# A helical minibinder against a SnoaL-like protein

The target is a SnoaL-like protein from Actinomycetes, and the sequence shown may be one domain of it. The site combines a stretch of helix, several strands and neighboring loops, mixing acidic side chains with aromatic and aliphatic ones.

Target sequence: MREKLAVVDPQAAPLAGAAAPQTAFTAGQAGDAGCDRCVAELTVAGEEFDRAFAERDYDKFISFFINENATGLGADGTVGMNRDAWGRILREYFDEPTWTLHVTPIKSVVQNCVSGQILEVVRFDSADTTITFVHVTCWLRDHDRWRVVLQTEAGPLQDTEALLAQVAAQQEAAIR

Starting binder, 74 residues: SDEELERKAREMARAMAERSGNDSLEDLVDSIISDPEHREKLFRIIRRHAKRGDGGSDMAYKELVALANELRRR

The binder presents mainly its third and fourth helices to the site, which includes the target's acidic D76, E92, E96, D128 and E153 and its less polar Y93, I131 and F133. All complexes here are computed models, and the binding outcomes are predicted from them rather than measured. Each candidate is made from the best design so far.

## D58->N and R73->H

In helix 4, binder D58 rests against and hydrogen bonds to target Y93, but lies near the like-charged target D76 and E153. Binder R73 grazes target Q158.

Predicted affinity increases, and both edits are kept. N58 hydrogen bonds to target D76, Y93 and E153, while H73 makes no lasting contact. The neutral amide probably turns repulsion into hydrogen bonding, although the edits are not tested separately.

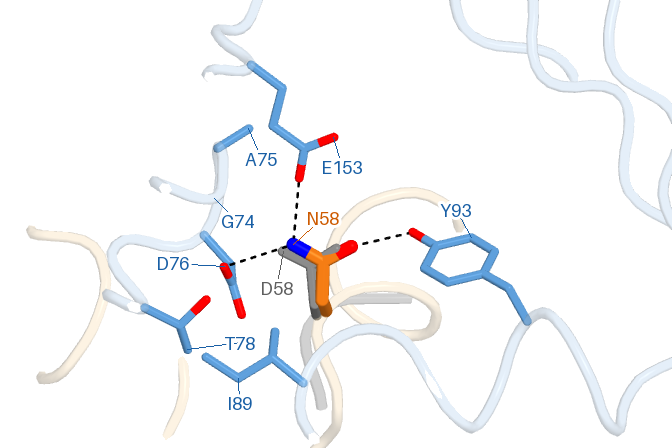
D58->N near target D76, Y93 and E153, with the old side chain gray, the new one orange and target residues blue. Only one of the repeated predictions is pictured each time, with dashes for its possible hydrogen bonds; the text goes by what most predictions agree on, which may be fewer bonds.

## E63->Q and A66->T

Both positions are in helix 4, where E63 hydrogen bonds to target S126 and A66 sits against target T129 and I131.

Predicted affinity is essentially unchanged, so neither edit is kept. Q63 trades the hydrogen bond for contact with target I131, and T66 only brushes the surface. These modest substitutions seem tolerated together.

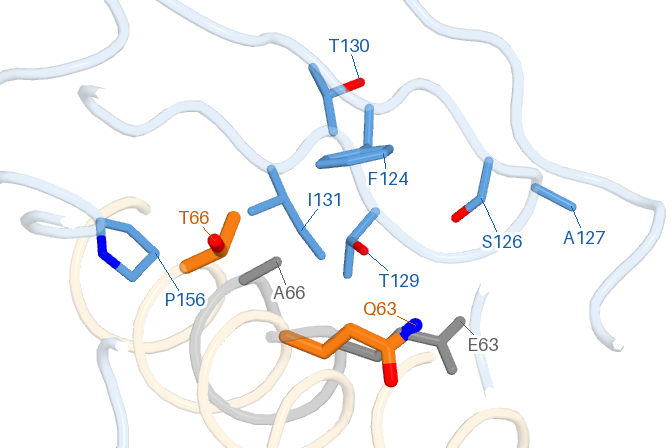
E63->Q and A66->T with target S126, T129 and I131.

## R52->Y, N58->Q and E70->P

R52 in helix 3 forms a salt bridge with target E92. In helix 4, N58 links target D76, Y93 and E153, and E70 skims target D128 to T130.

This candidate has lower predicted affinity and is set aside. Y52 touches target E92 without a salt bridge. Q58 hydrogen bonds to target D76 and T78 but no longer to Y93 or E153, and P70 has no stable contact. Lost polar pairings or helix strain from proline could be responsible.

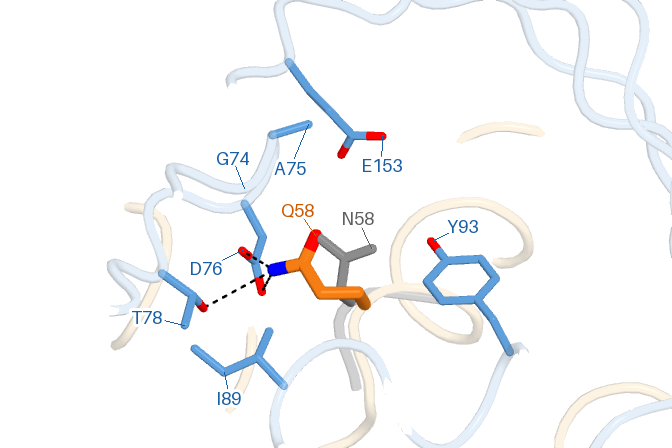
N58->Q with target D76, T78, Y93 and E153.

## R48->M, N58->K and E63->D

R48 in helix 3 pairs with target D128. N58 hydrogen bonds to target D76, Y93 and E153, and E63 to target S126.

Predicted affinity decreases sharply, and the edits are dropped. The binder cannot be placed reliably, so its new contacts are unknown. Removing a salt bridge and putting a long lysine where asparagine fits are both plausible costs.

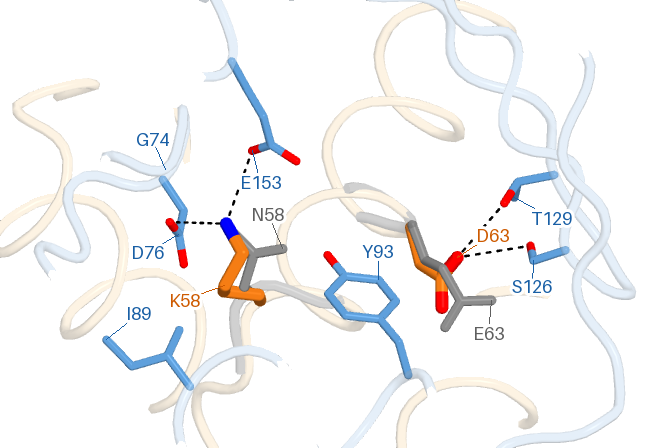
N58->K and E63->D with target D76, Y93, S126 and E153.

## R19->K, K41->R and F43->L

R19 in helix 1 forms a salt bridge with target D76 and touches T78. In helix 3, K41 lies against target D128, while F43 has no regular target partner.

There is little change in predicted affinity, and the best design so far stands. K19 loses the salt bridge, R41 hydrogen bonds to the backbone of target D128, and L43 stays out of contact. A loss and a gain may cancel.

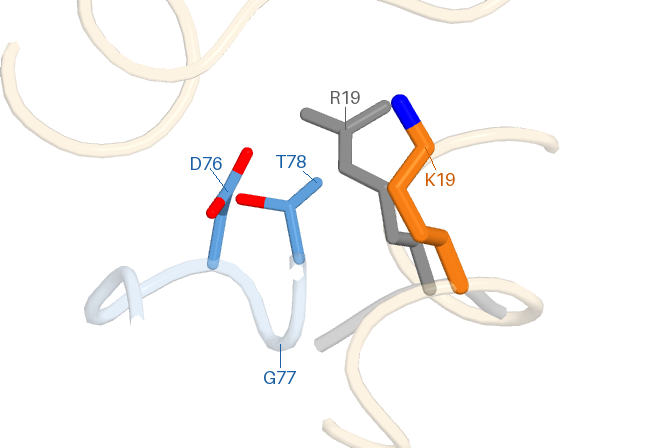
R19->K beside target D76, G77 and T78.

## E63->P and A66->S

These edits replace E63, the hydrogen-bond partner of target S126, and A66, which meets target T129 and I131.

Predicted affinity is far lower, and neither edit is retained. No dependable binding arrangement emerges. Proline is the likelier cause, since it lacks the backbone NH needed within helix 4, but serine may contribute.

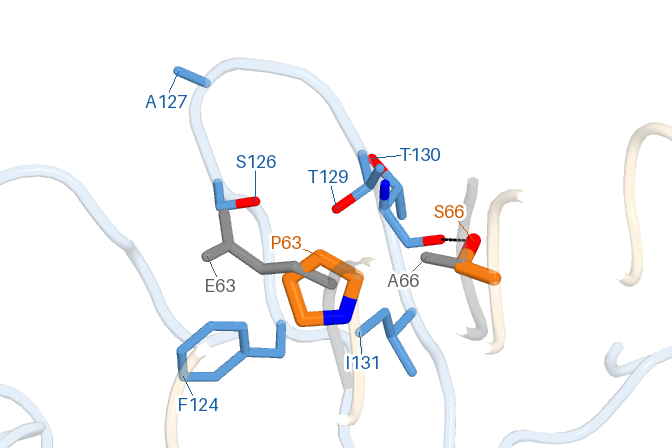
E63->P and A66->S with target S126, T129 and I131.

## R48->T, L67->Q and E70->W

Binder R48 makes a salt bridge to target D128. In helix 4, L67 leans on target T129, and E70 lightly touches the same region.

A large decrease in predicted affinity rules this candidate out. T48 only grazes target E96, and neither Q67 nor W70 holds a contact. Losing both the charge pair and the leucine packing probably loosens this side of the interface.

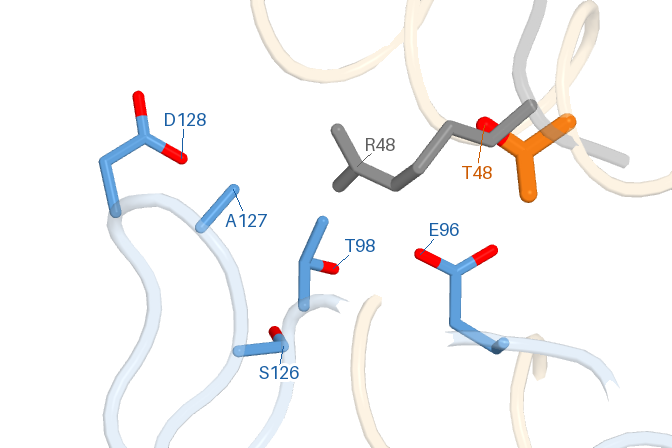
R48->T with target E96 and D128.

## R44->E, R48->G and A66->I

R44 and R48 both reach from helix 3 to form salt bridges with target D128. The small A66 lies against target T129 and I131.

The candidate's predicted affinity is much lower, and it is discarded. Its placement is too uncertain to assign contacts. Glutamate may repel target D128, glycine removes a charge and may weaken the helix, and isoleucine may crowd its neighbors.

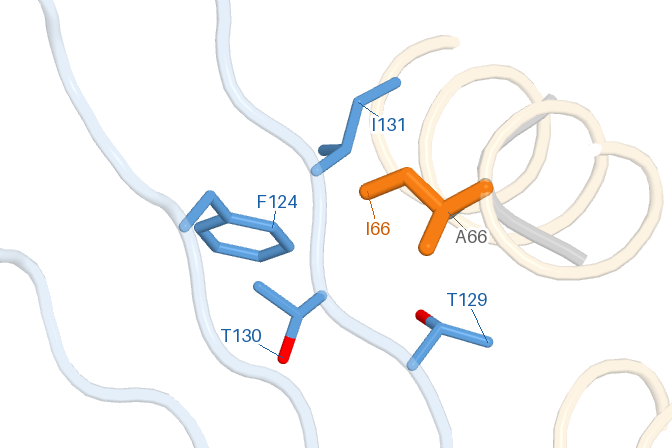
A66->I, laid onto the earlier design's pose, near target T129, T130 and I131.

## K41->R, D54->N and M59->Y

K41 touches target D128, and D54, in the loop before helix 4, has no steady partner. M59 in helix 4 nestles among target E92, Y93, E96, W99 and F124.

Predicted affinity is higher, and all three edits are carried forward. R41 hydrogen bonds to the backbone of target D128, while N54 remains unengaged. Y59 keeps methionine's neighbors and adds target S126 and a backbone hydrogen bond to Y93. The ring may fill this patch better, though its share of the gain is not isolated.

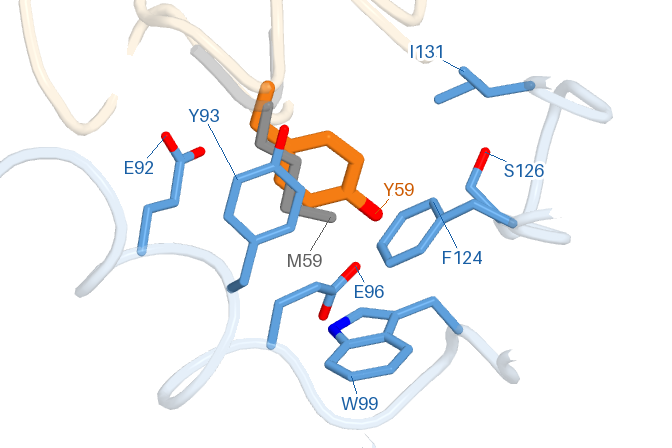
M59->Y among target E92, Y93, E96, W99 and F124.

## R41->N

This single edit shortens the helix 3 residue that hydrogen bonds to the backbone of target D128.

Predicted affinity decreases, so arginine stays. N41 scarcely reaches target D128, and the hydrogen bond is gone. Length and positive charge, which the original lysine also has, probably suit this acidic loop.

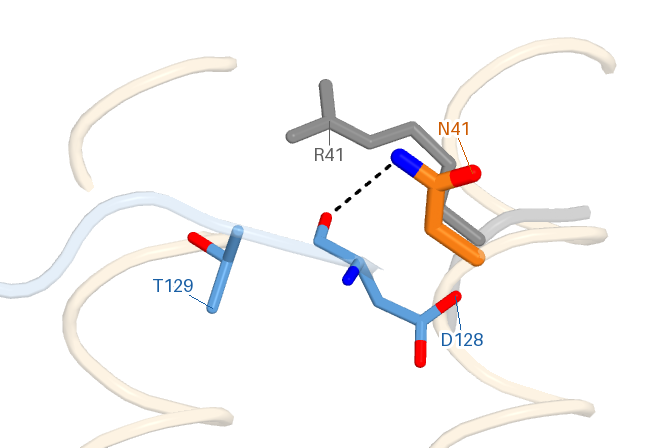
R41->N beside target D128 and T129.

## R48->Y, S57->E and N58->R

R48 touches target E96 and pairs with D128. Loop residue S57 hydrogen bonds to target E92, and N58 to target D76, Y93 and E153.

With these edits predicted affinity decreases steeply, and none is kept. The model gives no trustworthy complex. Possible reasons include the lost salt bridge, a new negative charge beside target E92, and an arginine too large for asparagine's place.

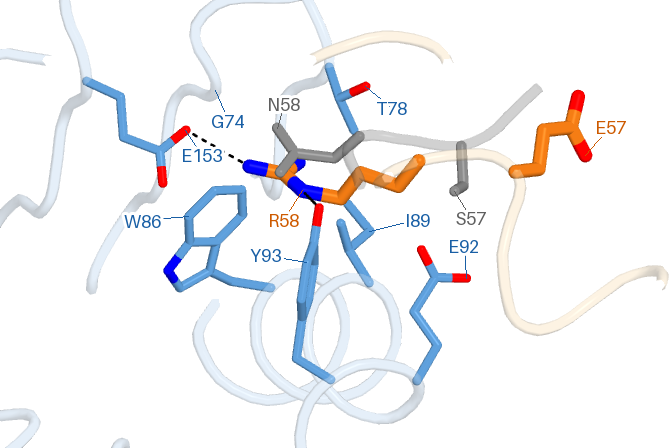
N58->R and S57->E with target E92, Y93 and E153.

## I45->E

Binder I45, in helix 3, rests against target D128.

This one edit leaves predicted affinity far lower, and isoleucine is retained. With no reliable placement, the reason can only be inferred: a carboxylate here would probably repel target D128 and compete for the binder arginines around it.

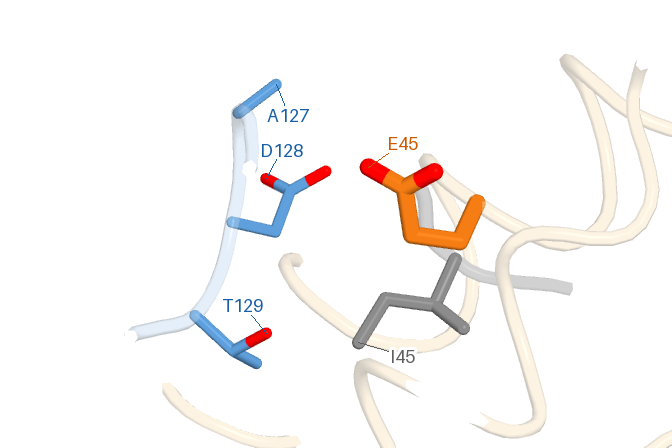
I45->E, laid onto the earlier design's pose, near target A127, D128 and T129.

## R72->H

Near the end of helix 4, R72 makes only glancing contact with target Q158.

Predicted affinity holds about level, and the edit is not adopted. H72 has no persistent contact, which suggests that this peripheral position contributes little with either side chain.

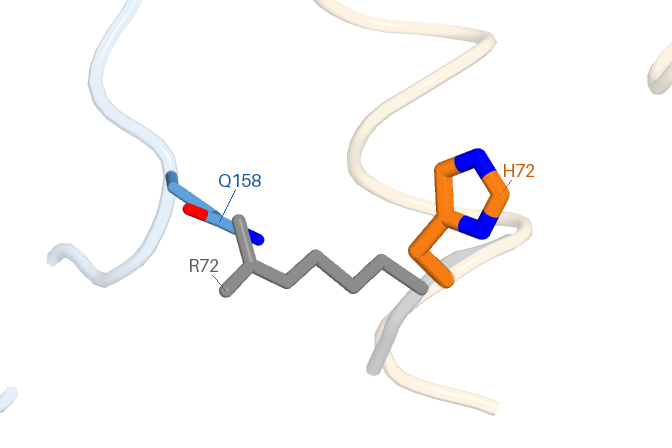
R72->H beside target Q158.

## H49->K

H49 in helix 3 hydrogen bonds to target E92.

The result is higher predicted affinity, and this candidate becomes the best design so far. K49 itself makes no steady target contact, though binder S57 and N58 gain backbone hydrogen bonds to target E92 and some other contacts disappear. The contacts do not clearly explain the gain; extra positive charge near an acidic surface may help.

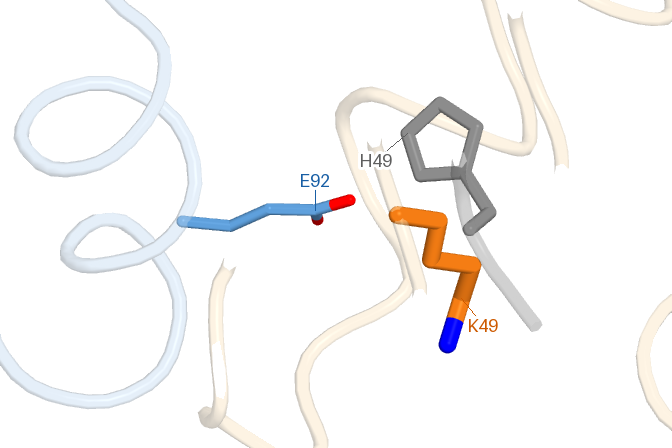
H49->K beside target E92.

## Y59->L and A66->T

Y59 now lies against target E92, Y93, E96, W99 and I131. A66 lightly touches target T129 to I131 and L157.

Predicted affinity is lower, and the pair is dropped. L59 loses contact with target W99 and I131, while T66 remains marginal. Since A66->T appeared earlier in a neutral candidate, losing the aromatic ring is the likelier cause.

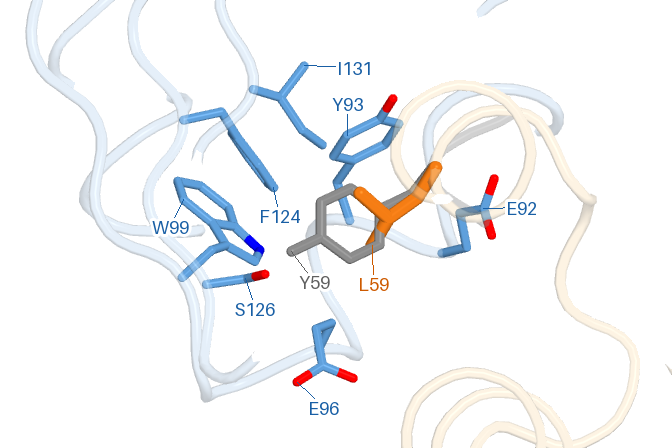
Y59->L with target Y93, E96, W99 and I131.

## V65->A

V65 in helix 4 makes a nonpolar contact with target L157.

Trimming it decreases predicted affinity greatly, so valine stays. A65 still touches target L157, but binder N58 loses its hydrogen bond to target E153. Valine's bulk may help seat the helix, although the contacts only partly explain so large an effect.

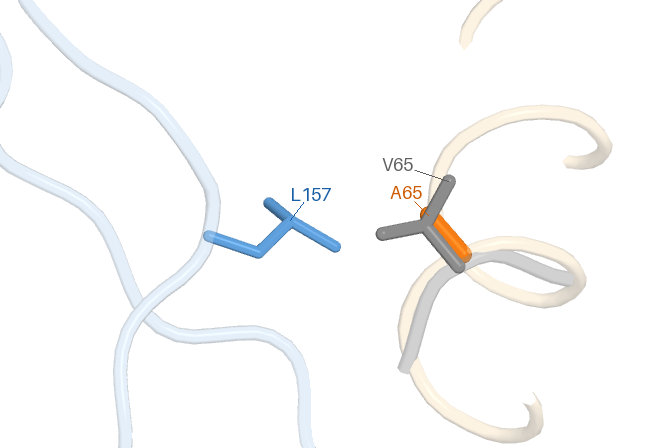
V65->A beside target L157.

## R48->M, Y61->W and V65->I

R48 forms salt bridges with target E96 and D128. In helix 4, Y61 lies against target D76, and V65 against target L157.

Much lower predicted affinity follows, and the edits are rejected. W61 reaches target A75, D76 and F133, and I65 shifts to target I131 and P156. M48 makes neither salt bridge, and binder R44 and I45 stop packing against target D128. A weakened hold on that loop probably matters, though the bulkier helix 4 residues may also cost something.

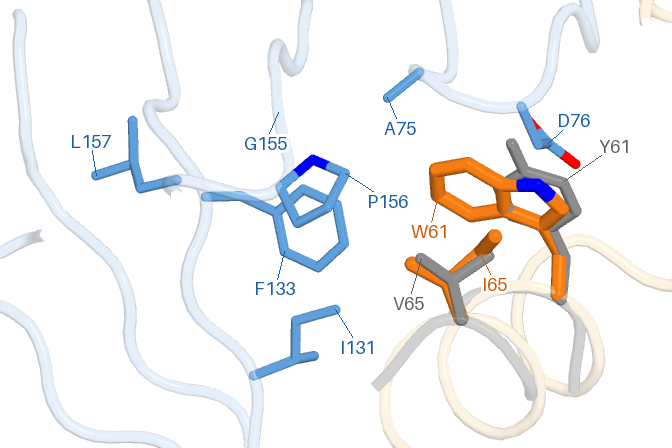
Y61->W and V65->I with target D76, I131, F133, P156 and L157.

## R19->K, K62->L and L67->K

R19 holds target D76 through a salt bridge and a hydrogen bond to its backbone. K62 in helix 4 pairs with target E153, hydrogen bonds to Y93 and lies along I131, F133 and L157. Binder L67 skims target D128 and T129.

Predicted affinity decreases by a wide margin, and the best design so far is unchanged. The binder has no well-defined position on the target. Because R19->K appeared in a neutral candidate, suspicion falls mainly on L62, which cannot make lysine's polar bonds, though K67 is not excluded.

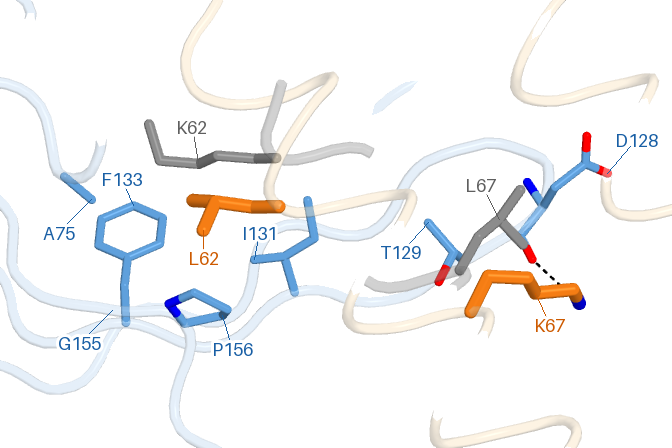
K62->L and L67->K with target D128, T129, I131 and F133.

## The final design

The best design overall carries K41->R, H49->K, D54->N, D58->N, M59->Y and R73->H. Its predicted affinity is far higher than the starting binder's, and its interface is modeled with confidence.

Final sequence: SDEELERKAREMARAMAERSGNDSLEDLVDSIISDPEHRERLFRIIRRKAKRGNGGSNYAYKELVALANELRHR

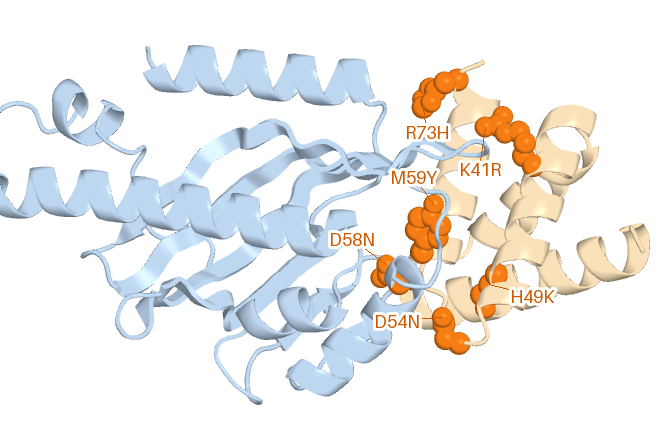
The whole final complex, with the target pale blue, the binder pale orange and side chains that differ from the start as orange spheres.

## What this target wants from a binder

The predictions favor long, positive side chains facing the target's acids. Binder R41, R44 and R48 gather around target D128, with nonpolar I45 alongside. Binder R52 pairs with target E92 and E96, and binder R19 with target D76. Every candidate lacking R48 has far lower predicted affinity, although each carries other edits too. Lysine is favored over histidine at binder position 49, even without a steady contact.

Along helix 4, fit appears to matter as much as charge. The models favor a compact, neutral amide at 58 to link target D76, Y93 and E153, and an aromatic ring at 59 to reach target W99 and I131. They also favor keeping lysine at 62, which combines packing with a salt bridge to target E153, and valine at 65 against target L157.

The predictions argue most directly against an acid at binder position 45 and against shortening 41 or 65. Combined edits also caution against other acids facing target carboxylates, longer side chains at 58, and proline in helix 4.